One tyrosine stands out on this face of the target: a flat aromatic ring on a strand, close to an arginine that gives a binder a positive charge to pair with. The target is a LytR/AlgR family response regulator transcription factor from unclassified Flavihumibacter, possibly one domain of it. Our binder is a 65-residue minibinder. Everything here, structures and binding outcomes alike, comes from computation; nothing has been measured.

Target sequence: MQLHELYIRNNNRRYRVALEDILLVESSNNYCRIHTTAKKSHLVRRPLEDLADKLPAEAFIRIHKSYIIGRSHIQFFEGYNVQVNDKRLPIGRAYYNELMKSMVVF

Starting binder sequence: MVELVIEFGDKKLILRDMTKKEAEKVADKIVEYLDKNDFDFSAIQDEEEGIILITIDPEKSKKNQ

Backbone model:
């Protein structure tokens, strides 16, 4: 089953977040912040692993213990960093080799 | 200008006319407090509308009445 959106509970509301609009998910302490293309972010009290388990690997990739990024929003890689929109994010050492192997480079 | 809105069940606190930097700093401290004290909460930041919304589930906050 192909996943197209997430719903984030906020009191009695469920906010729809389209997967294609997710730039990156950032973890801190016991919560994650989901950054979207509409200059809107959602904070959910879940470990990053929960998001990693639900987000399809075809569309998302974990680059760091604290970051998952939307593949369609990657602009470029430079050294141990990746550019996503106006953000430059570090690539974790444990993630670097698998990330490099996953690229088709000409 | 930014509004910081805090919902606690059906109750609401609104801080208006904040700079983005002020609102984010205050929101960060509130989120840190809520997380450390195991509150059930979520938050939304909408930069275009100039709003930060923090929503708290009061059942968690009423654990030991």

That tyrosine is Y31 of the target, and the arginine is R45. On the binder's first helix, V31 and D35 both lie against Y31, and D35 also forms a salt bridge with R45. Binder strand 3, residues 41 to 46, runs along target residues 39 to 43 and pairs with them through backbone hydrogen bonds. At the edge, the binder's S42 and T55 hydrogen-bond to the target's N10, and E7 pairs with R13. This design is our first incumbent, and each variant is compared with whichever incumbent stands at the time.

## Variant 1: positions 35 and 43

The mutations are D to N at position 35, on the helix, and A to F at position 43, on strand 3. Together they make a much poorer predicted binder, so the incumbent stays. Before the change, D35 hydrogen-bonds to N30 and forms a salt bridge with R45, while A43 sits against L43. Afterwards the model can't place either new side chain reliably, so there are no new contacts to read. Asparagine does remove the negative charge facing R45, which may contribute, but the pair can't be separated here.

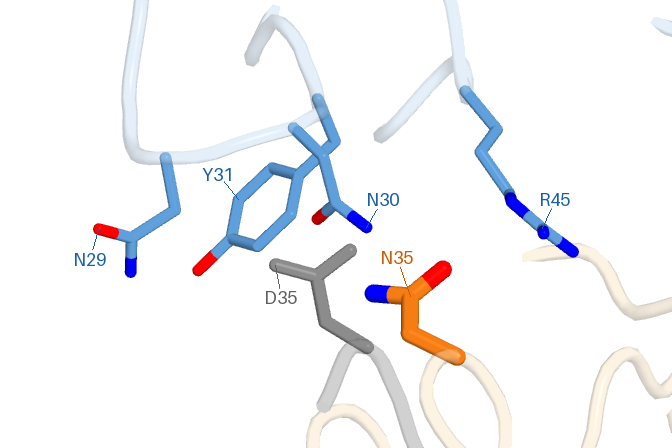
D35N in close-up, with the old side chain in gray, the new one in orange and target residues N29, N30, Y31 and R45 in blue. Throughout, dashed lines are the polar contacts of just the one model drawn; the text counts only contacts that most of the models share.

## Variant 2: position 43

Here is A to V at position 43, alone. Predicted affinity decreases, and the incumbent stays. V43 keeps both the backbone pairing with the target's L43 and the contact with its side chain. Nearby, though, the binder's F41 loses its own contact with L43. Perhaps the extra bulk is poorly tolerated at this spot.

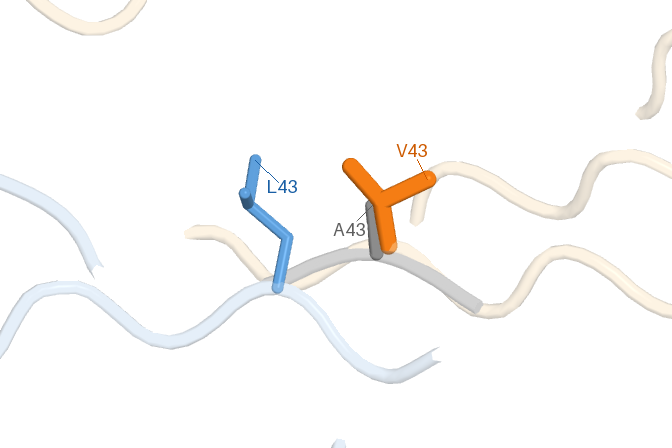
A43V in close-up beside target residue L43.

## Variant 3: position 7

Now E to S at position 7, on the binder's first strand. This variant is less likely to bind, by the model, and the incumbent stays. E7 makes a salt bridge with the target's R13; S7 has only a faint contact with N11. Losing that attraction between opposite charges is a plausible reason, but other things shift too: I44 lets go of K40, and the binder's K60 ends up near R9, positive beside positive.

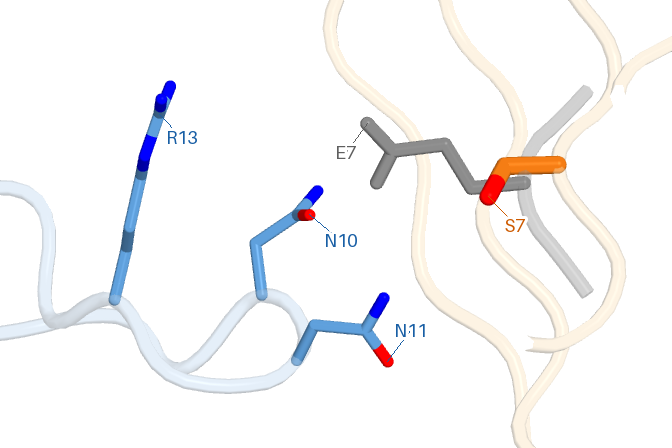
E7S in close-up, with target residues N10, N11 and R13.

## Variant 4: positions 42 and 44

Two strand 3 mutations come together: S to R at position 42 and I to T at position 44. They are predicted to diminish binding severely, and the incumbent stays. S42 gives up its hydrogen bond to N10, and R42 lies against I8, N10 and Y15 instead. I44, which nestles among Y15, K40 and H42, becomes a threonine with only light contact to S41 and H42. The smaller, more polar side chain probably gives up greasy contact, though we can't say how much each mutation costs.

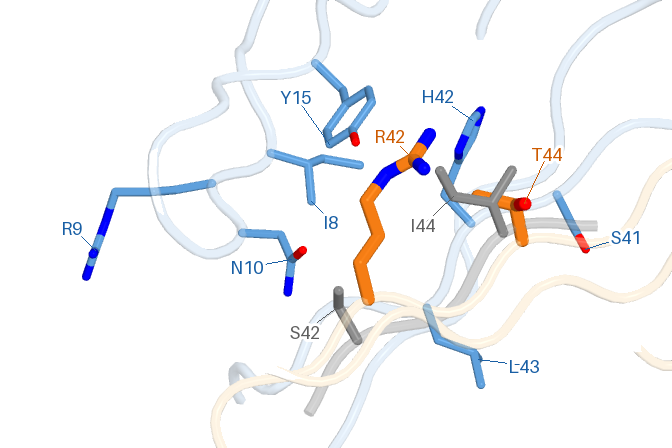
S42R and I44T in close-up, with target residues I8, R9, N10, Y15, S41, H42 and L43.

## Variant 5: position 43

Back to position 43, this time A to L. The result is a poorer predicted binder, and the incumbent holds its place. L43 of the binder keeps the backbone pairing and the side-chain contact with L43 of the target, so the listed contacts don't explain the drop. Size is again a reasonable suspect.

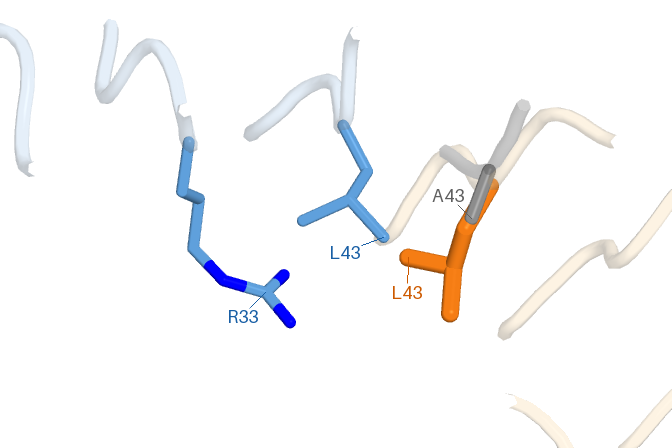
A43L in close-up, with target residues R33 and L43.

## Variant 6: position 45

The mutation is Q to I at position 45, still on strand 3. By the model, this variant is more likely to bind, and it becomes the new incumbent. Both residues share the same backbone pairing with the target's S41. The only other recorded change, K60 drawing near R9, should if anything be unfavorable. So the contacts leave the gain unexplained.

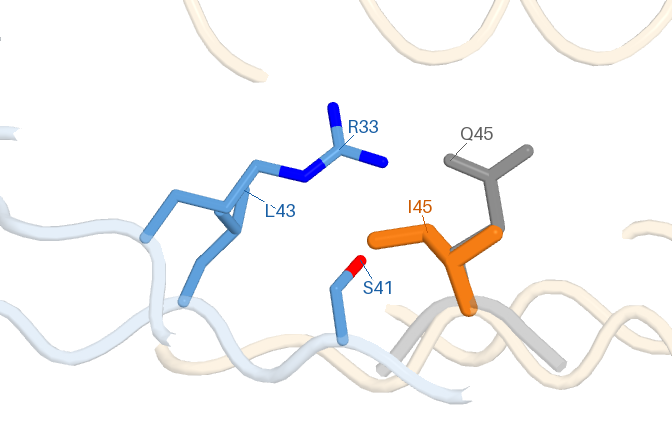
Q45I in close-up, with target residues R33, S41 and L43.

## Variant 7: positions 7 and 44

On the new incumbent we try E to Y at position 7 with I to F at position 44. Predicted affinity stays about level, so the incumbent remains. Y7 loses the salt bridge with R13 and only grazes N11. F44 swaps contact with Y15 for contact with K40, and keeps H42. Phenylalanine is still a large, greasy side chain, which may be why position 44 tolerates it. The lost salt bridge carries no visible net penalty here, but the second mutation could be masking one.

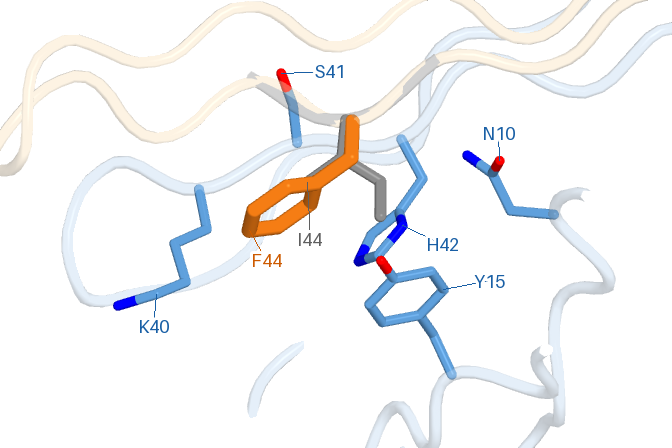
I44F in close-up, with target residues N10, Y15, K40, S41 and H42.

## Variant 8: position 42

Next, S to T at position 42. The model sees no real difference, and the incumbent stays. S42's side chain hydrogen-bonds to N10 and to the backbone of R9; T42 keeps only the N10 bond. Elsewhere, D35 gains a bond to the backbone of N30. Serine and threonine are both small and carry a hydroxyl, which likely makes them near-equivalents here.

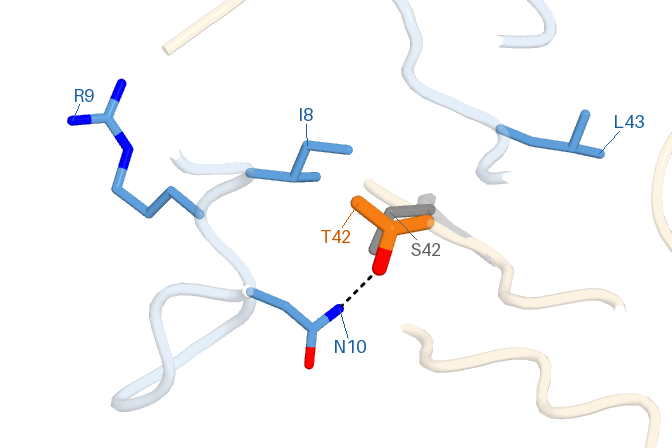
S42T in close-up, with target residues I8, R9, N10 and L43.

## Variant 9: position 31

On the helix, V to D at position 31. This is a much poorer predicted binder, and the incumbent stays. V31 rests against the target's Y31 and L43. D31 keeps only slight contact with them and with R33. The likely reason is a charged side chain placed where a greasy one met greasy neighbors.

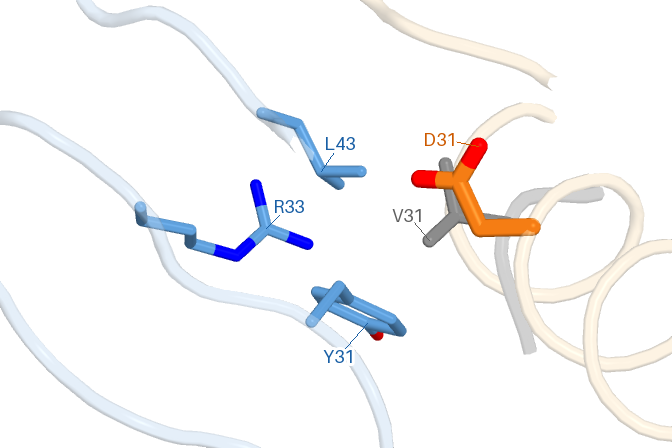
V31D in close-up, with target residues Y31, R33 and L43.

## Variant 10: position 35

We return to position 35, now D to Q and nothing else. Predicted affinity decreases sharply, and the incumbent stays. Q35 still touches Y31, but the hydrogen bond to N30 and the salt bridge with R45 are gone. Glutamine is polar but uncharged, so the missing negative charge is a sensible explanation. Contacts made by V31, F41 and D46 also fall away.

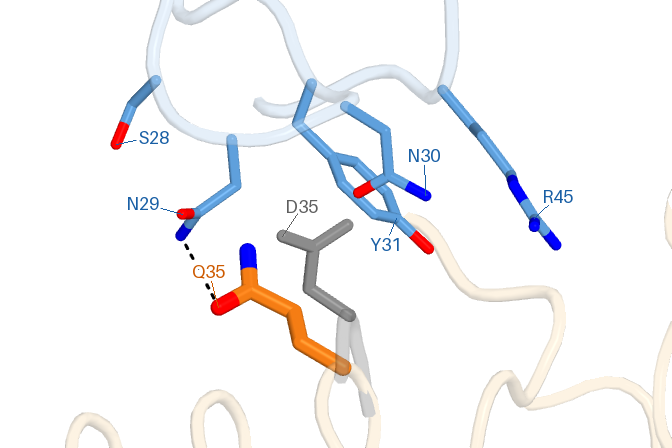
D35Q in close-up, with target residues S28, N29, N30, Y31 and R45.

## Variant 11: positions 43 and 55

This variant combines A to G at position 43 with T to D at position 55, on strand 4. The pair is predicted to boost binding, and it becomes the new incumbent. G43 keeps the backbone pairing with L43 but loses the side-chain contact. T55's hydrogen bond to N10 is replaced by one from D55 to the backbone of N11, and D55 still lies against N10 and N11. E7 also loses its salt bridge with R13. A small residue at 43 fits the earlier results there, but nothing shows which mutation brings the gain.

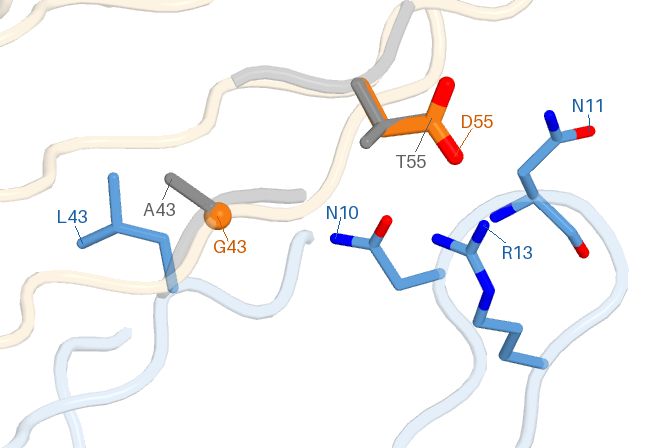
T55D and A43G in close-up, with target residues N10, N11, R13 and L43.

## Variant 12: positions 40 and 47

Two loop mutations: D to E at position 40 and E to K at position 47. Together they give a poorer predicted binder, so the incumbent stays. E40 gains a salt bridge with the target's R46. K47 keeps its predecessor's backbone pairing and contact with K39, but now sets positive against positive, a possible source of the loss. I44 also loses K40.

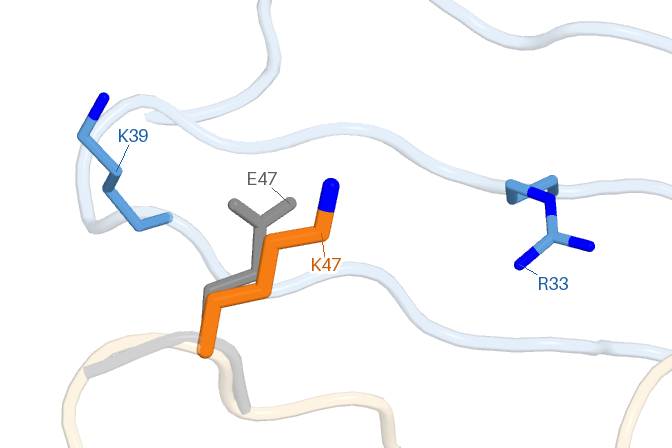
E47K in close-up, with target residues R33 and K39.

## Variant 13: position 42

S to T at position 42 again, on the current incumbent. Binding is predicted to be about the same, and the incumbent stays. T42 keeps the hydrogen bonds to N10 and the backbone of R9, and adds contact with I8 and R9. That extra touch brings no predicted gain; the shared hydroxyl probably matters more than the added methyl.

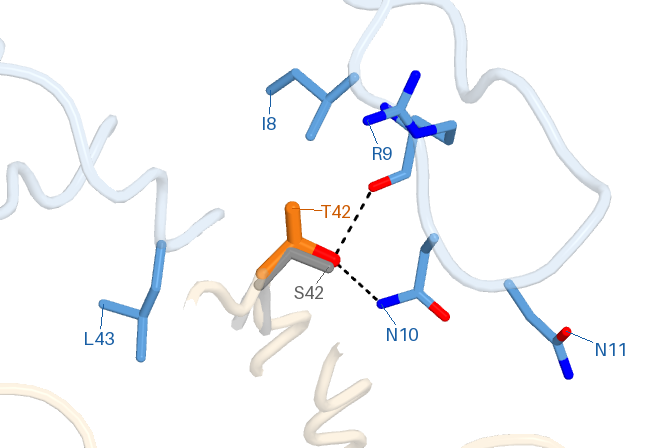
S42T in close-up, with target residues I8, R9, N10, N11 and L43.

## Variant 14: positions 47 and 55

Here E to I at position 47 joins D to M at position 55. The model ranks the variant level with the incumbent, which stays. I47 loses the backbone pairing with K39 and keeps only slight contact. M55 reaches N10 and Y15, and its backbone bonds to N10. D46 loses its salt bridge with K40, while E7 regains the one with R13. Gains and losses may simply offset each other.

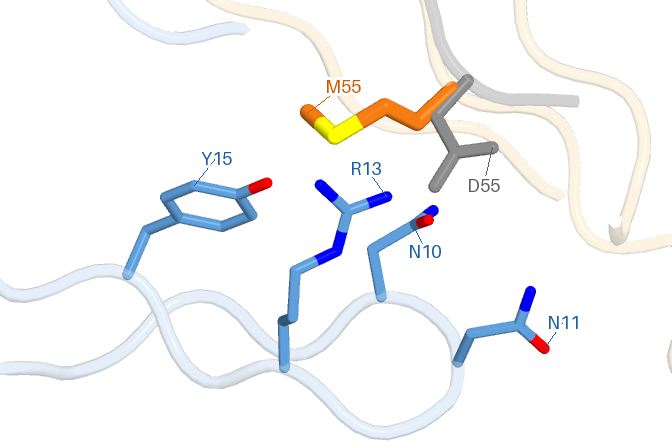
D55M in close-up, with target residues N10, N11, R13 and Y15.

## Variant 15: positions 38 and 42

D to N at position 38, in the loop after the helix, comes with S to T at position 42. Predicted affinity is essentially unchanged, and the incumbent stays. D38's salt bridge with R45 becomes a hydrogen bond from N38, which may be an adequate stand-in. T42 makes the same contacts as two variants ago.

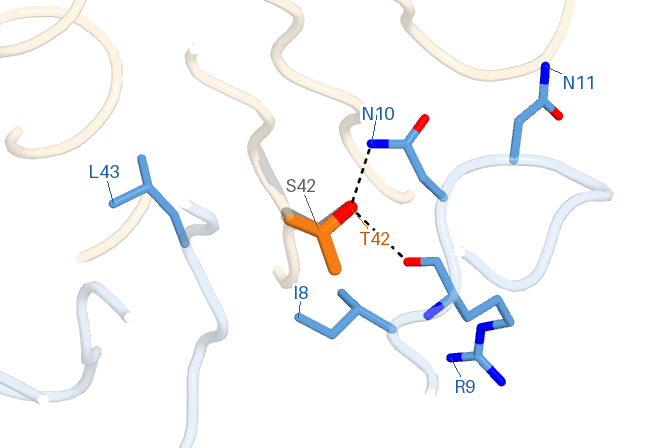
S42T in close-up, from the variant that also carries D38N, with target residues I8, R9, N10, N11 and L43.

## Variant 16: positions 39 and 48

Finally, F to Y at position 39 and E to S at position 48, both in loops. This is neither a better nor a poorer predicted binder, and the incumbent stays. Residue 39 bonds to R45 through its own backbone before and after, so its side chain may matter little. Residue 48 has only slight contact with A38 and K39 either way.

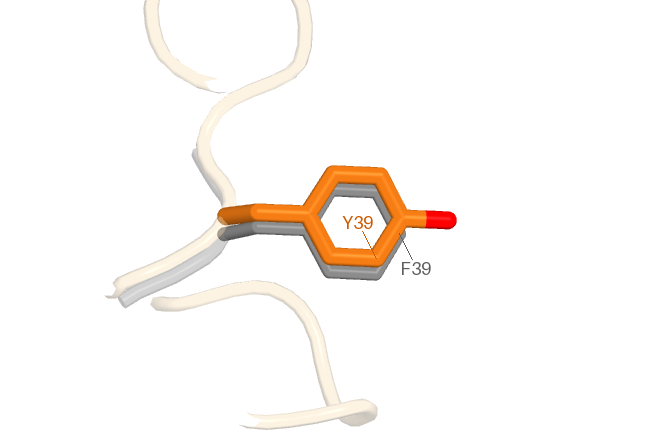
F39Y in close-up, with no target residue near enough to be drawn.

## The design we end with

The overall best is the incumbent from variant 11. It carries Q45I, A43G and T55D, and is a better predicted binder than the starting design.

Final binder sequence: MVELVIEFGDKKLILRDMTKKEAEKVADKIVEYLDKNDFDFSGIIDEEEGIILIDIDPEKSKKNQ

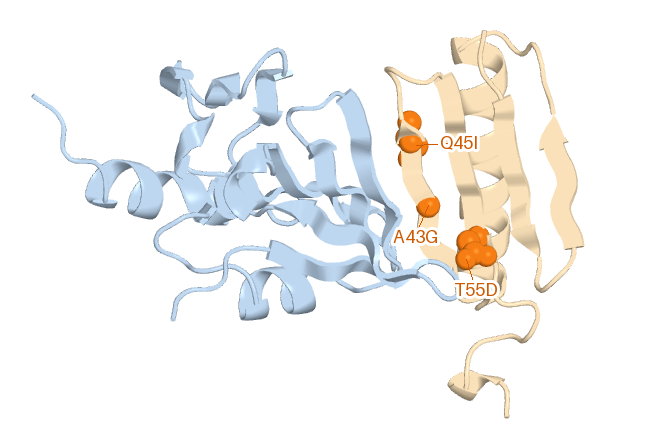
The whole final complex, with the target in pale blue, the binder in pale orange and the side chains that differ from the start as orange spheres.

## What this target wants

The predictions favor a negative charge at binder position 35, where aspartate meets N30, Y31 and R45; both uncharged replacements come with large losses, though one had a partner mutation. They favor a greasy side chain at 31, against Y31 and L43, and advise against a charge there. Position 44 seems to want a large greasy residue near Y15, K40 and H42, although both tests there were paired.

At 43, keep it small: valine and leucine each cost predicted affinity, while glycine appears only in a winning pair. Isoleucine at 45 is favored over glutamine, for reasons the contacts don't show. At 42, serine and threonine serve equally well, and arginine is a risk. At 55, aspartate arrives with a gain and methionine holds level, both in pairs, so the choice stays open.

Around the edge, the evidence is softer. Glutamate at 7 helps in the starting design, but its value later is unclear. Near K39, avoiding a positive charge at 47 looks prudent, though that test was paired too. Whether any of these designs really binds remains unknown.